Q: What is the target, and where is the site?

A: It is an NAD(P)-dependent alcohol dehydrogenase from Pseudomonadota, possibly just one domain of it. The site takes in a strand near the end of the chain, along with nearby helices and loops.

Q: The target sequence is: MRRIQYNKYGGPELMQLEYFELAALGKGEVAVQVRFAAINPIDWKVRNGYLRMVTGKAFPRAMGSDFSGTVVAVGPEVTRFKPGDAVFGFARLRESGALGHAVITHETFMAKKPDRVSYEDAACLGTPGVTAWNGLVDKAKVTAGMHVFINGCRTRDHTHD

The starting minibinder, 89 residues long, is: GFELFIFIFYDDDDSDVVVVLVDKDTGKIYVEYIFNSPAVSHFALERRNGEWHLKYLGESNGPLPLNDPKARKRFDERMEKVLSYDFLQ

A model of the two together, with the target as the first chain:
Amino acid sequence: MRRIQYNKYGGPELMQLEYFELAALGKGEVAVQVRFAAINPIDWKVRNGYLRMVTGKAFPRAMGSDFSGTVVAVGPEVTRFKPGDAVFGFARLRESGALGHAVITHETFMAKKPDRVSYEDAACLGTPGVTAWNGLVDKAKVTAGMHVFINGCRTRDHTHD
Amino acid sequence: GFELFIFIFYDDDDSDVVVVLVDKDTGKIYVEYIFNSPAVSHFALERRNGEWHLKYLGESNGPLPLNDPKARKRFDERMEKVLSYDFLQ
Repeated sequence: MRRIQYNKYGGPELMQLEYFELAALGKGEVAVQVRFAAINPIDWKVRNGYLRMVTGKAFPRAMGSDFSGTVVAVGPEVTRFKPGDAVFGFARLRESGALGHAVITHETFMAKKPDRVSYEDAACLGTPGVTAWNGLVDKAKVTAGMHVFINGCRTRDHTHD
Repeated sequence: GFELFIFIFYDDDDSDVVVVLVDKDTGKIYVEYIFNSPAVSHFALERRNGEWHLKYLGESNGPLPLNDPKARKRFDERMEKVLSYDFLQ
């Protein structure tokens, strides 16, 4: 599997497509095969080191936050998802990794993708979308339909290479 | 059940989510406004004199920071955009 990594904080020239293996899944963790990842200003701010007090000094670092994809594995105590589920979510800031073939995050940072929403659009829902979905939409048991309107989002397809 | 219209607004350092919930059984319309913070405000939409008006219903995780002029302008502009969509006309 490959993902975007960098070996020090800095500009876009530091991004490299590198081979990696997924870490073992801890409690509540889910491994997702990424279909699309959103390209957000936060991604380059993290790579430039603006948040290094949170993201630390251990390298290489993976890049990317917001994603959509398919669950491939679940760790201990995961109750909301199973392999094969279509999902969207966001990576934890310290680990990152959405700009690649696969990502690990916590089940509380994800939601099931609605059938009517494309994987590309779902990748743009991010933290705000997960918050809305888990806090309002999922509990309201939406049955009539869902429409998504996104302003200012860009995505990358990670399924096919 | 509900029909949902989800609007996501990205800017340089923020994102807001506006969820418009249409109750298909009653025709009542609700709005959940989520700032790029944990704050959520809940509204009903009411039609008065041919215009949409927001009726505040409450909040979760604290009030929206609408006493800040920048936050107020952001809220007003994004709600104006949402209210212009055809499903509300």

What kind of evidence is there?

A: Every structure and effect here is predicted, and none rests on a binding measurement. Each step mutates the parent sequence, meaning the best design so far, and is compared with it.

Q: The first step is I6H/D13Y, in the binder's first strand and the loop after it. What happens?

A: Neither old residue has known contacts, because the starting design has no reliable placement on the target. The variant ranks lower and is dropped. It cannot be placed either, so contacts offer no explanation.

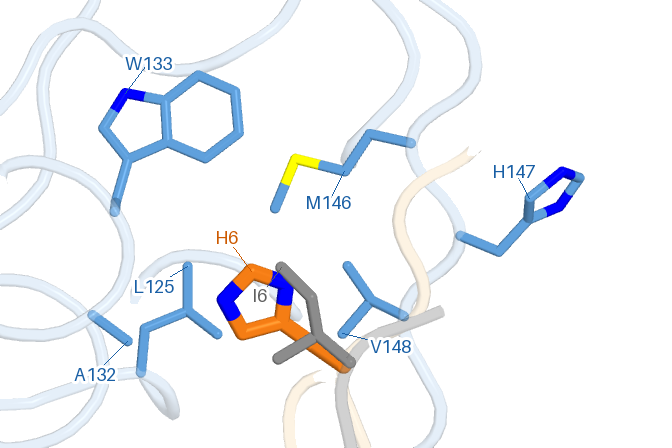
I6H is shown near target A132, W133 and V148, with the old side chain gray, the new one orange and target residues blue. The close-ups each come from a single predicted structure, whose polar contacts are dashed; the description keeps to bonds found in a majority of the models.

Q: What about L4T/D11N, in the same strand and loop?

A: Again there are no contacts to start from. The variant scores about level with the parent sequence, which stays. With the binder still unplaced, this says little about either position.

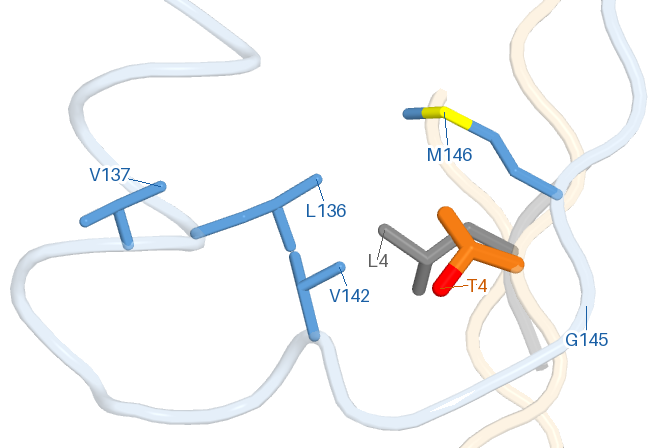
L4T is shown with target L136, V142 and M146.

Q: And S15V, in the second strand?

A: Binder S15 has no assignable partner. The mutation is predicted to boost binding greatly and is kept. The binder now takes a well-defined position, its first strand paired with the target strand around H147 and its V15 against target P41. Valine probably suits the nonpolar proline ring better than a hydroxyl does, and its preference for strands may also steady the binder.

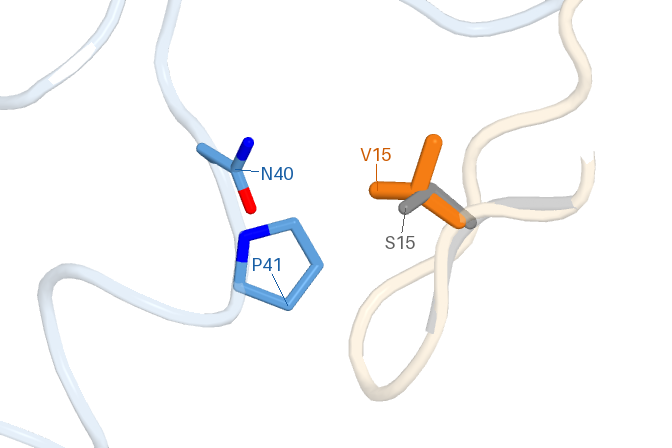
S15V is shown by target N40 and P41, with the old binder laid onto the new pose.

Q: What does L4F/F5Y/D13E do?

A: Binder L4 rests on target L136 and M146, F5 lies against target H147 and F149, and the D13 backbone hydrogen-bonds to target K45. The variant scores below the parent sequence. The new residues keep those partners, but elsewhere the binder loses contacts with target P41 and A144 while gaining one with P128. Added bulk may shift the binder slightly.

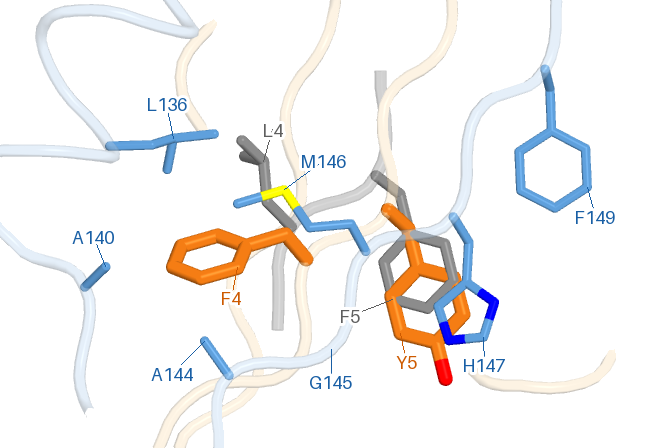
L4F/F5Y is shown with target L136, M146, H147 and F149.

Q: And L4F/F5Y alone?

A: The old leucine and phenylalanine have the contacts just described. This pair ranks far lower, and the binder's placement becomes uncertain. Comparison with the previous step suggests that D13E softens the damage, though the contacts do not show how.

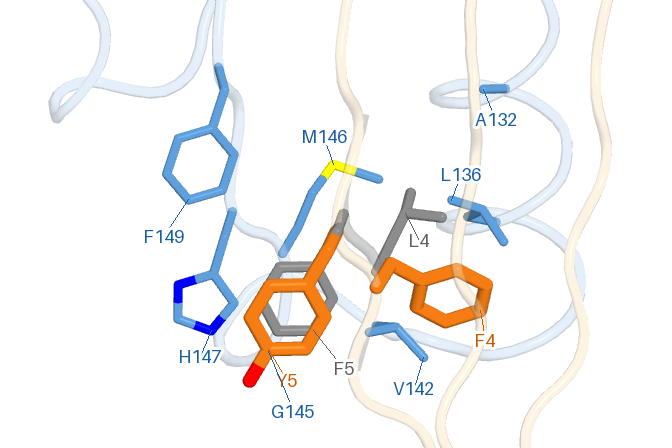
L4F/F5Y appears among target L136, V142, M146 and F149.

Q: How does V19Y/S37F fare?

A: Neither binder V19, in the second strand, nor S37, in a loop, touches the target consistently. The calculation favors the variant, and both mutations carry forward. Y19 lies against target P128 and L136 and hydrogen-bonds to the P128 backbone. The binder's first strand also picks up target V142, V148 and I150, although its Y10 leaves target P41. Tyrosine's reach and hydroxyl are a plausible cause, since F37 finds no lasting partner, but the two are not tested separately.

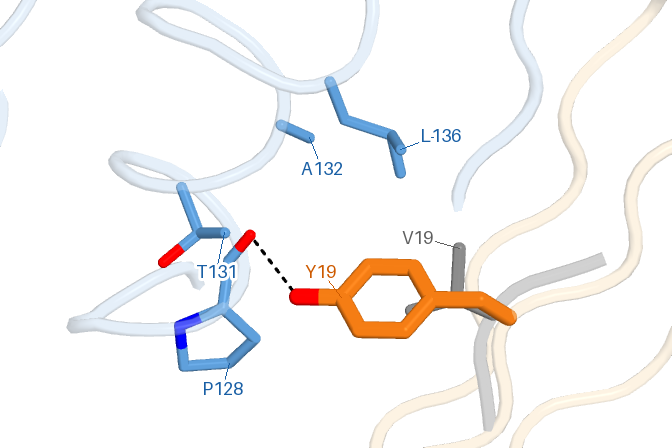
V19Y is shown beside target P128, A132 and L136.

Q: What comes of F2S/L4F/F5Y?

A: Binder F2 touches target V142 and makes backbone hydrogen bonds to the surrounding loop. L4 meets target L136, V142 and M146, and F5 meets target H147. The variant is expected to be a much weaker binder and has no dependable pose. It repeats the L4F/F5Y pair, which may again be the trouble.

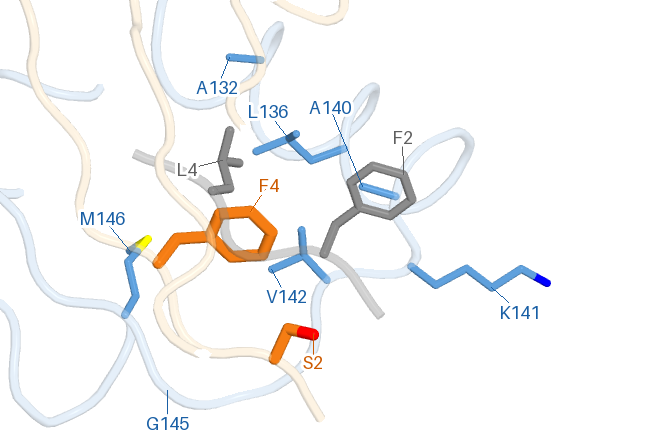
L4F and F2S are shown with target L136, K141, V142 and M146.

Q: And F7L/D13R/L21H?

A: Binder F7 lies on target F149, the D13 backbone bonds to target K45, and L21, in the second strand, grazes target V142. The set is strongly disfavored by the calculation, and no clear complex emerges. Losing an aromatic contact, putting a positive charge near a lysine or making position 21 polar could each contribute.

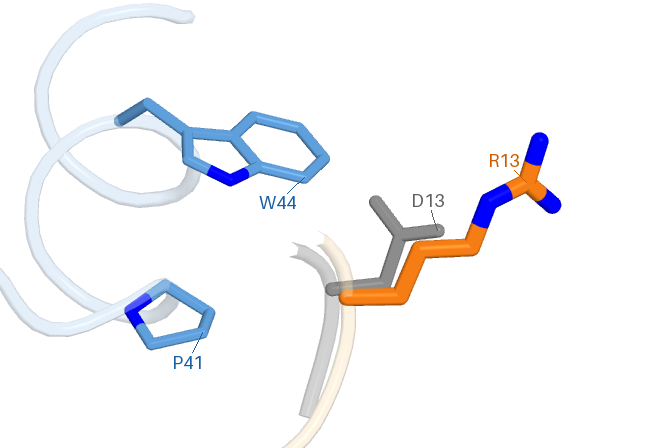
D13R is shown near target P41 and W44.

Q: What about F2S/F5Y/D14V?

A: Binder F2 and F5 still touch target V142 and H147 respectively, while loop residue D14 brushes target P41 and K45. This variant scores above the parent sequence and replaces it. S2 gives up the packing but keeps the backbone bonds to target K141, T143 and A144, so a ring seems dispensable there. Y5 reaches both target H147 and F149, and V14 only skims target P41. No single mutation can take the credit, but F2S and F5Y are acceptable here, which casts suspicion on L4F in the earlier steps.

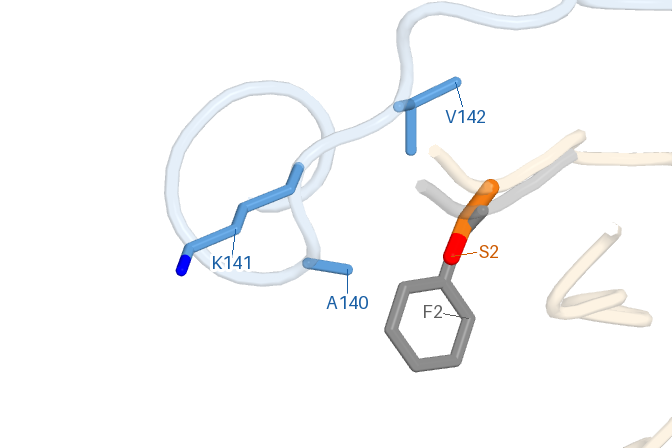
F2S is shown beside target A140, K141 and V142.

Q: What happens with F7H/Y10A/F37M?

A: Binder F7 contacts target F149, and F37 has no regular partner. Y10, in the first strand, nestles among target C124, I150, G152 and C153 and hydrogen-bonds to the C124 backbone. The mutations are predicted to diminish binding sharply, leaving no trustworthy placement. Alanine probably cannot fill the tyrosine's space, though the more polar histidine at position 7 may also matter.

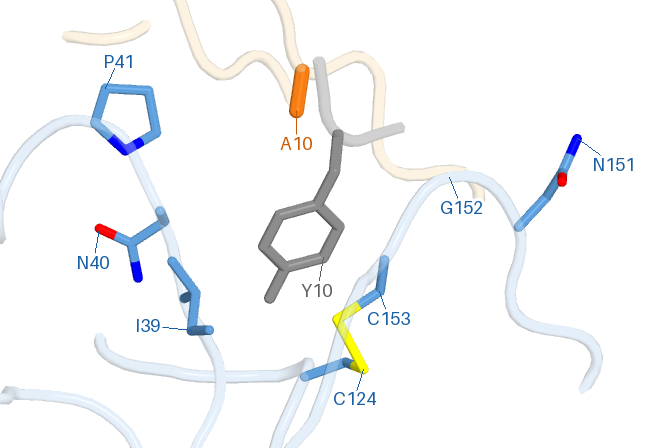
Y10A is shown with target C124, N151, G152 and C153.

Q: And L4F/R48K?

A: Binder L4 now sits against target V142 and M146, while R48, in the fourth strand, makes no persistent contact. The variant ranks lower. F4 touches target A132, L136 and M146, but binder S2 loses its backbone bonds to target K141 and T143. The larger ring may pry the start of the strand away from that loop.

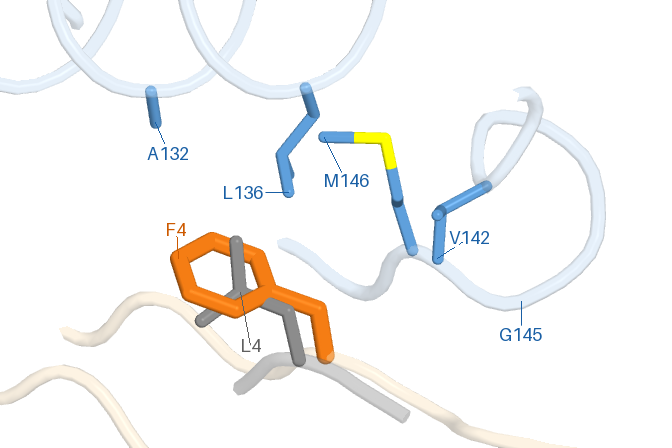
L4F is shown among target A132, L136, V142 and M146.

Q: What does V15F do?

A: Binder V15 rests on target P41. The variant scores far below the parent sequence. F15 keeps that contact and adds target P128, so the contacts alone do not explain the drop. With valine ahead of both serine and phenylalanine, the position seems to suit a compact, branched, nonpolar side chain.

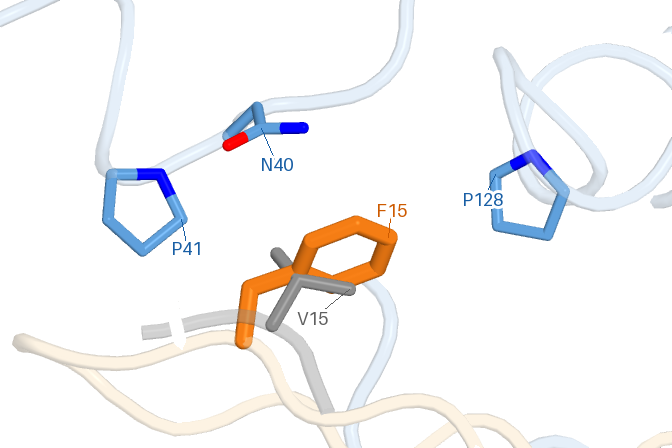
V15F is shown with target N40, P41 and P128.

Q: How about D13E/S41M/R78N?

A: Binder D13 has its backbone bond to target K45. Binder S41, in the fourth strand, and R78, in the helix, have no stable target partners. The variant is expected to be a stronger binder, and all three mutations are kept. E13 retains the bond and also leans on target W44, perhaps thanks to its extra methylene, while binder I6 gains target W133. M41 and N78 still make no lasting contact, but could act through the binder's fold.

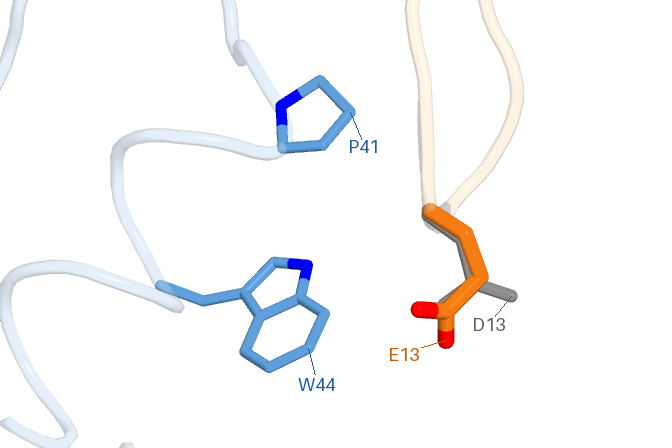
D13E is shown beside target P41 and W44.

Q: What follows from I6V/Y10I/D12R?

A: Binder I6 fits against target A132, W133 and V148, Y10 occupies its niche by target C124, and the backbone of loop residue D12 bonds to target W44. The calculation heavily disfavors the variant and cannot place it reliably. Trimming two well-packed side chains is a likely cost, but cannot be separated from the charge reversal.

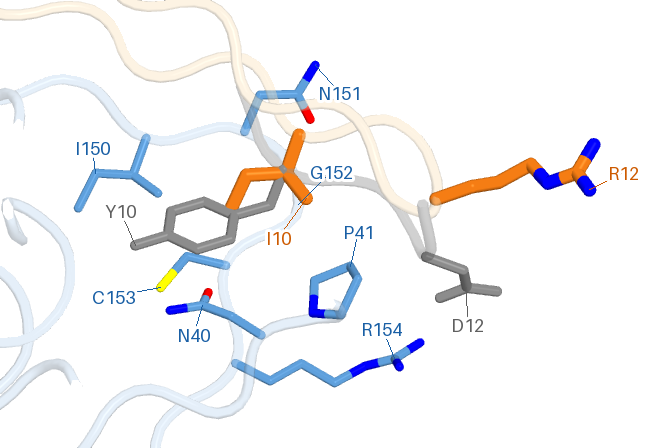
Y10I/D12R is shown with target P41, I150, C153 and R154.

Q: And L4Y/F7Y?

A: Binder L4 touches target L136, V142 and M146, and F7 touches target F149. The pair is predicted to diminish binding. Y7 keeps its partner, but Y4 loses target V142, and binder S2 loses hydrogen bonds to target A140, K141 and T143. A new salt bridge from binder D12 to target R154 apparently does not compensate. The pattern resembles L4F/R48K, again suggesting that a ring fits poorly at position 4.

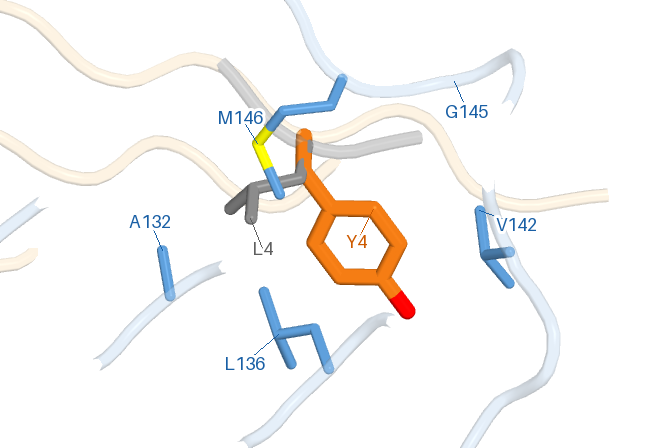
L4Y is shown near target L136, V142 and M146.

Q: What does Y10S do by itself?

A: Binder Y10 contacts target C124, I150, G152 and C153, with its hydrogen bond to the C124 backbone. The variant ranks far lower. S10 retains only the backbone pairing with target N151 and contact with C153. At the strand's other end, binder S2 loses bonds to the target loop, although some contacts appear elsewhere, including the same salt bridge. This step isolates the tyrosine's value: serine has a hydroxyl too, but presumably lacks the reach and packing surface.

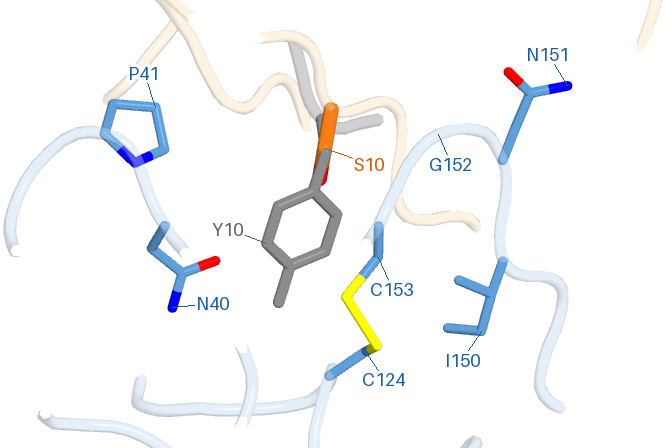
Y10S is shown among target C124, I150, N151 and C153.

Q: What about F7W/I8R/E13D?

A: Binder F7 meets target F149, I8 meets target L125 and P128, and E13 meets target W44 and K45. The variant scores far below the parent sequence and has no settled pose. Putting a charged arginine into a nonpolar patch is a plausible cause, though the bulkier tryptophan and shorter aspartate may share the blame.

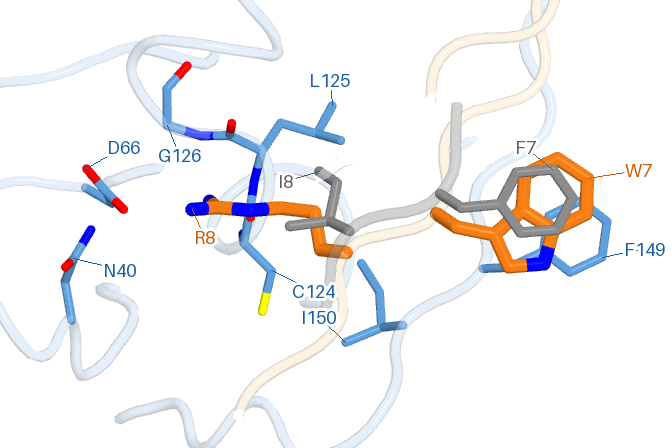
I8R and F7W are shown with target D66, L125, F149 and I150.

Q: And S2F/L4I/I8V?

A: Binder S2 hydrogen-bonds to target A140, K141, T143 and A144. L4 lies on target L136, V142 and M146, and I8 on target L125 and P128. The variant is expected to be a far weaker binder. F2 merely brushes the loop, I4 trades target V142 for V137, and V8 touches target I150 in place of the helix residues. Binder I6 also loses target W133. Phenylalanine at position 2 makes backbone bonds in earlier parent sequences, so the loss may reflect the combination more than that ring alone.

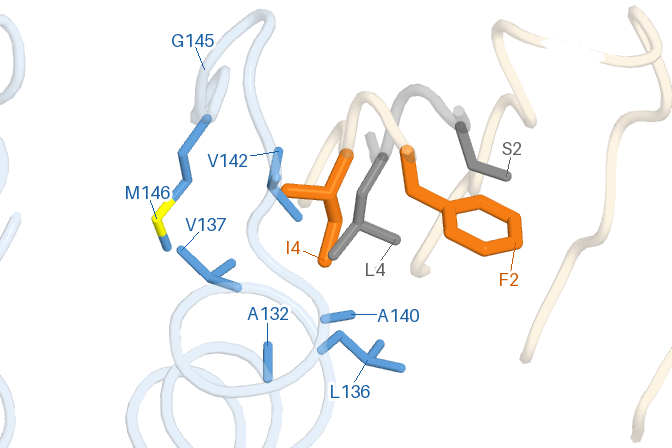
L4I and S2F are shown with target L136, V137, V142 and M146.

Q: Which design comes out best overall?

A: The one carrying F2S/F5Y/D13E/D14V/S15V/V19Y/S37F/S41M/R78N. It ranks far higher than the start, and its interface is predicted with confidence.

Its sequence is: GSELYIFIFYDDEVVDVVYVLVDKDTGKIYVEYIFNFPAVMHFALERRNGEWHLKYLGESNGPLPLNDPKARKRFDENMEKVLSYDFLQ

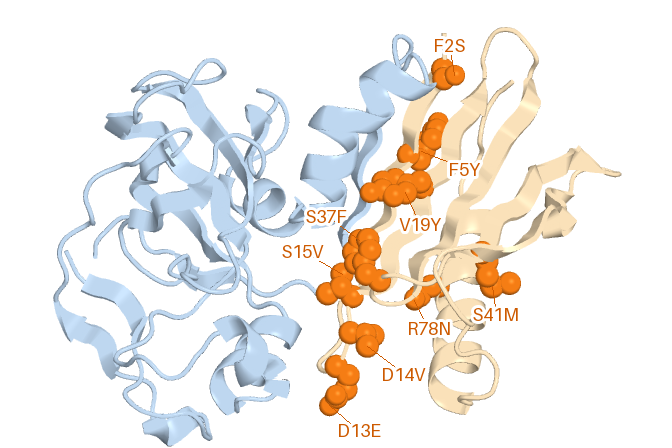
The whole final complex is shown with the target pale blue, the binder pale orange and side chains that differ from the start as orange spheres.

Q: So what does this target want from a binder?

A: The predictions favor a strand, binder positions 2 to 10, that pairs backbone to backbone with the target from K141 to N151. One face carries aliphatic side chains: L4 for target L136, V142 and M146, I6 for target A132, W133 and V148, and I8 for target L125 and P128. A tyrosine follows at position 10, packing by target C124 and hydrogen-bonding to its backbone. On the other face, aromatic binder residues 5 and 7 cover target H147 and F149. Serine suffices at position 2, where the backbone makes most of the contacts.

Beyond that strand, they favor a compact valine at binder position 15 against target P41. Tyrosine at 19, reaching target P128 and L136, and glutamate at 13, beside target W44, also belong to favored variants, though both enter alongside other mutations.

The clearest things to avoid are serine at binder position 10 and either serine or phenylalanine at 15. On the evidence of combined mutations, the predictions also disfavor aromatic rings at 4, a charge at 8, and trimming the isoleucines at 6 and 8.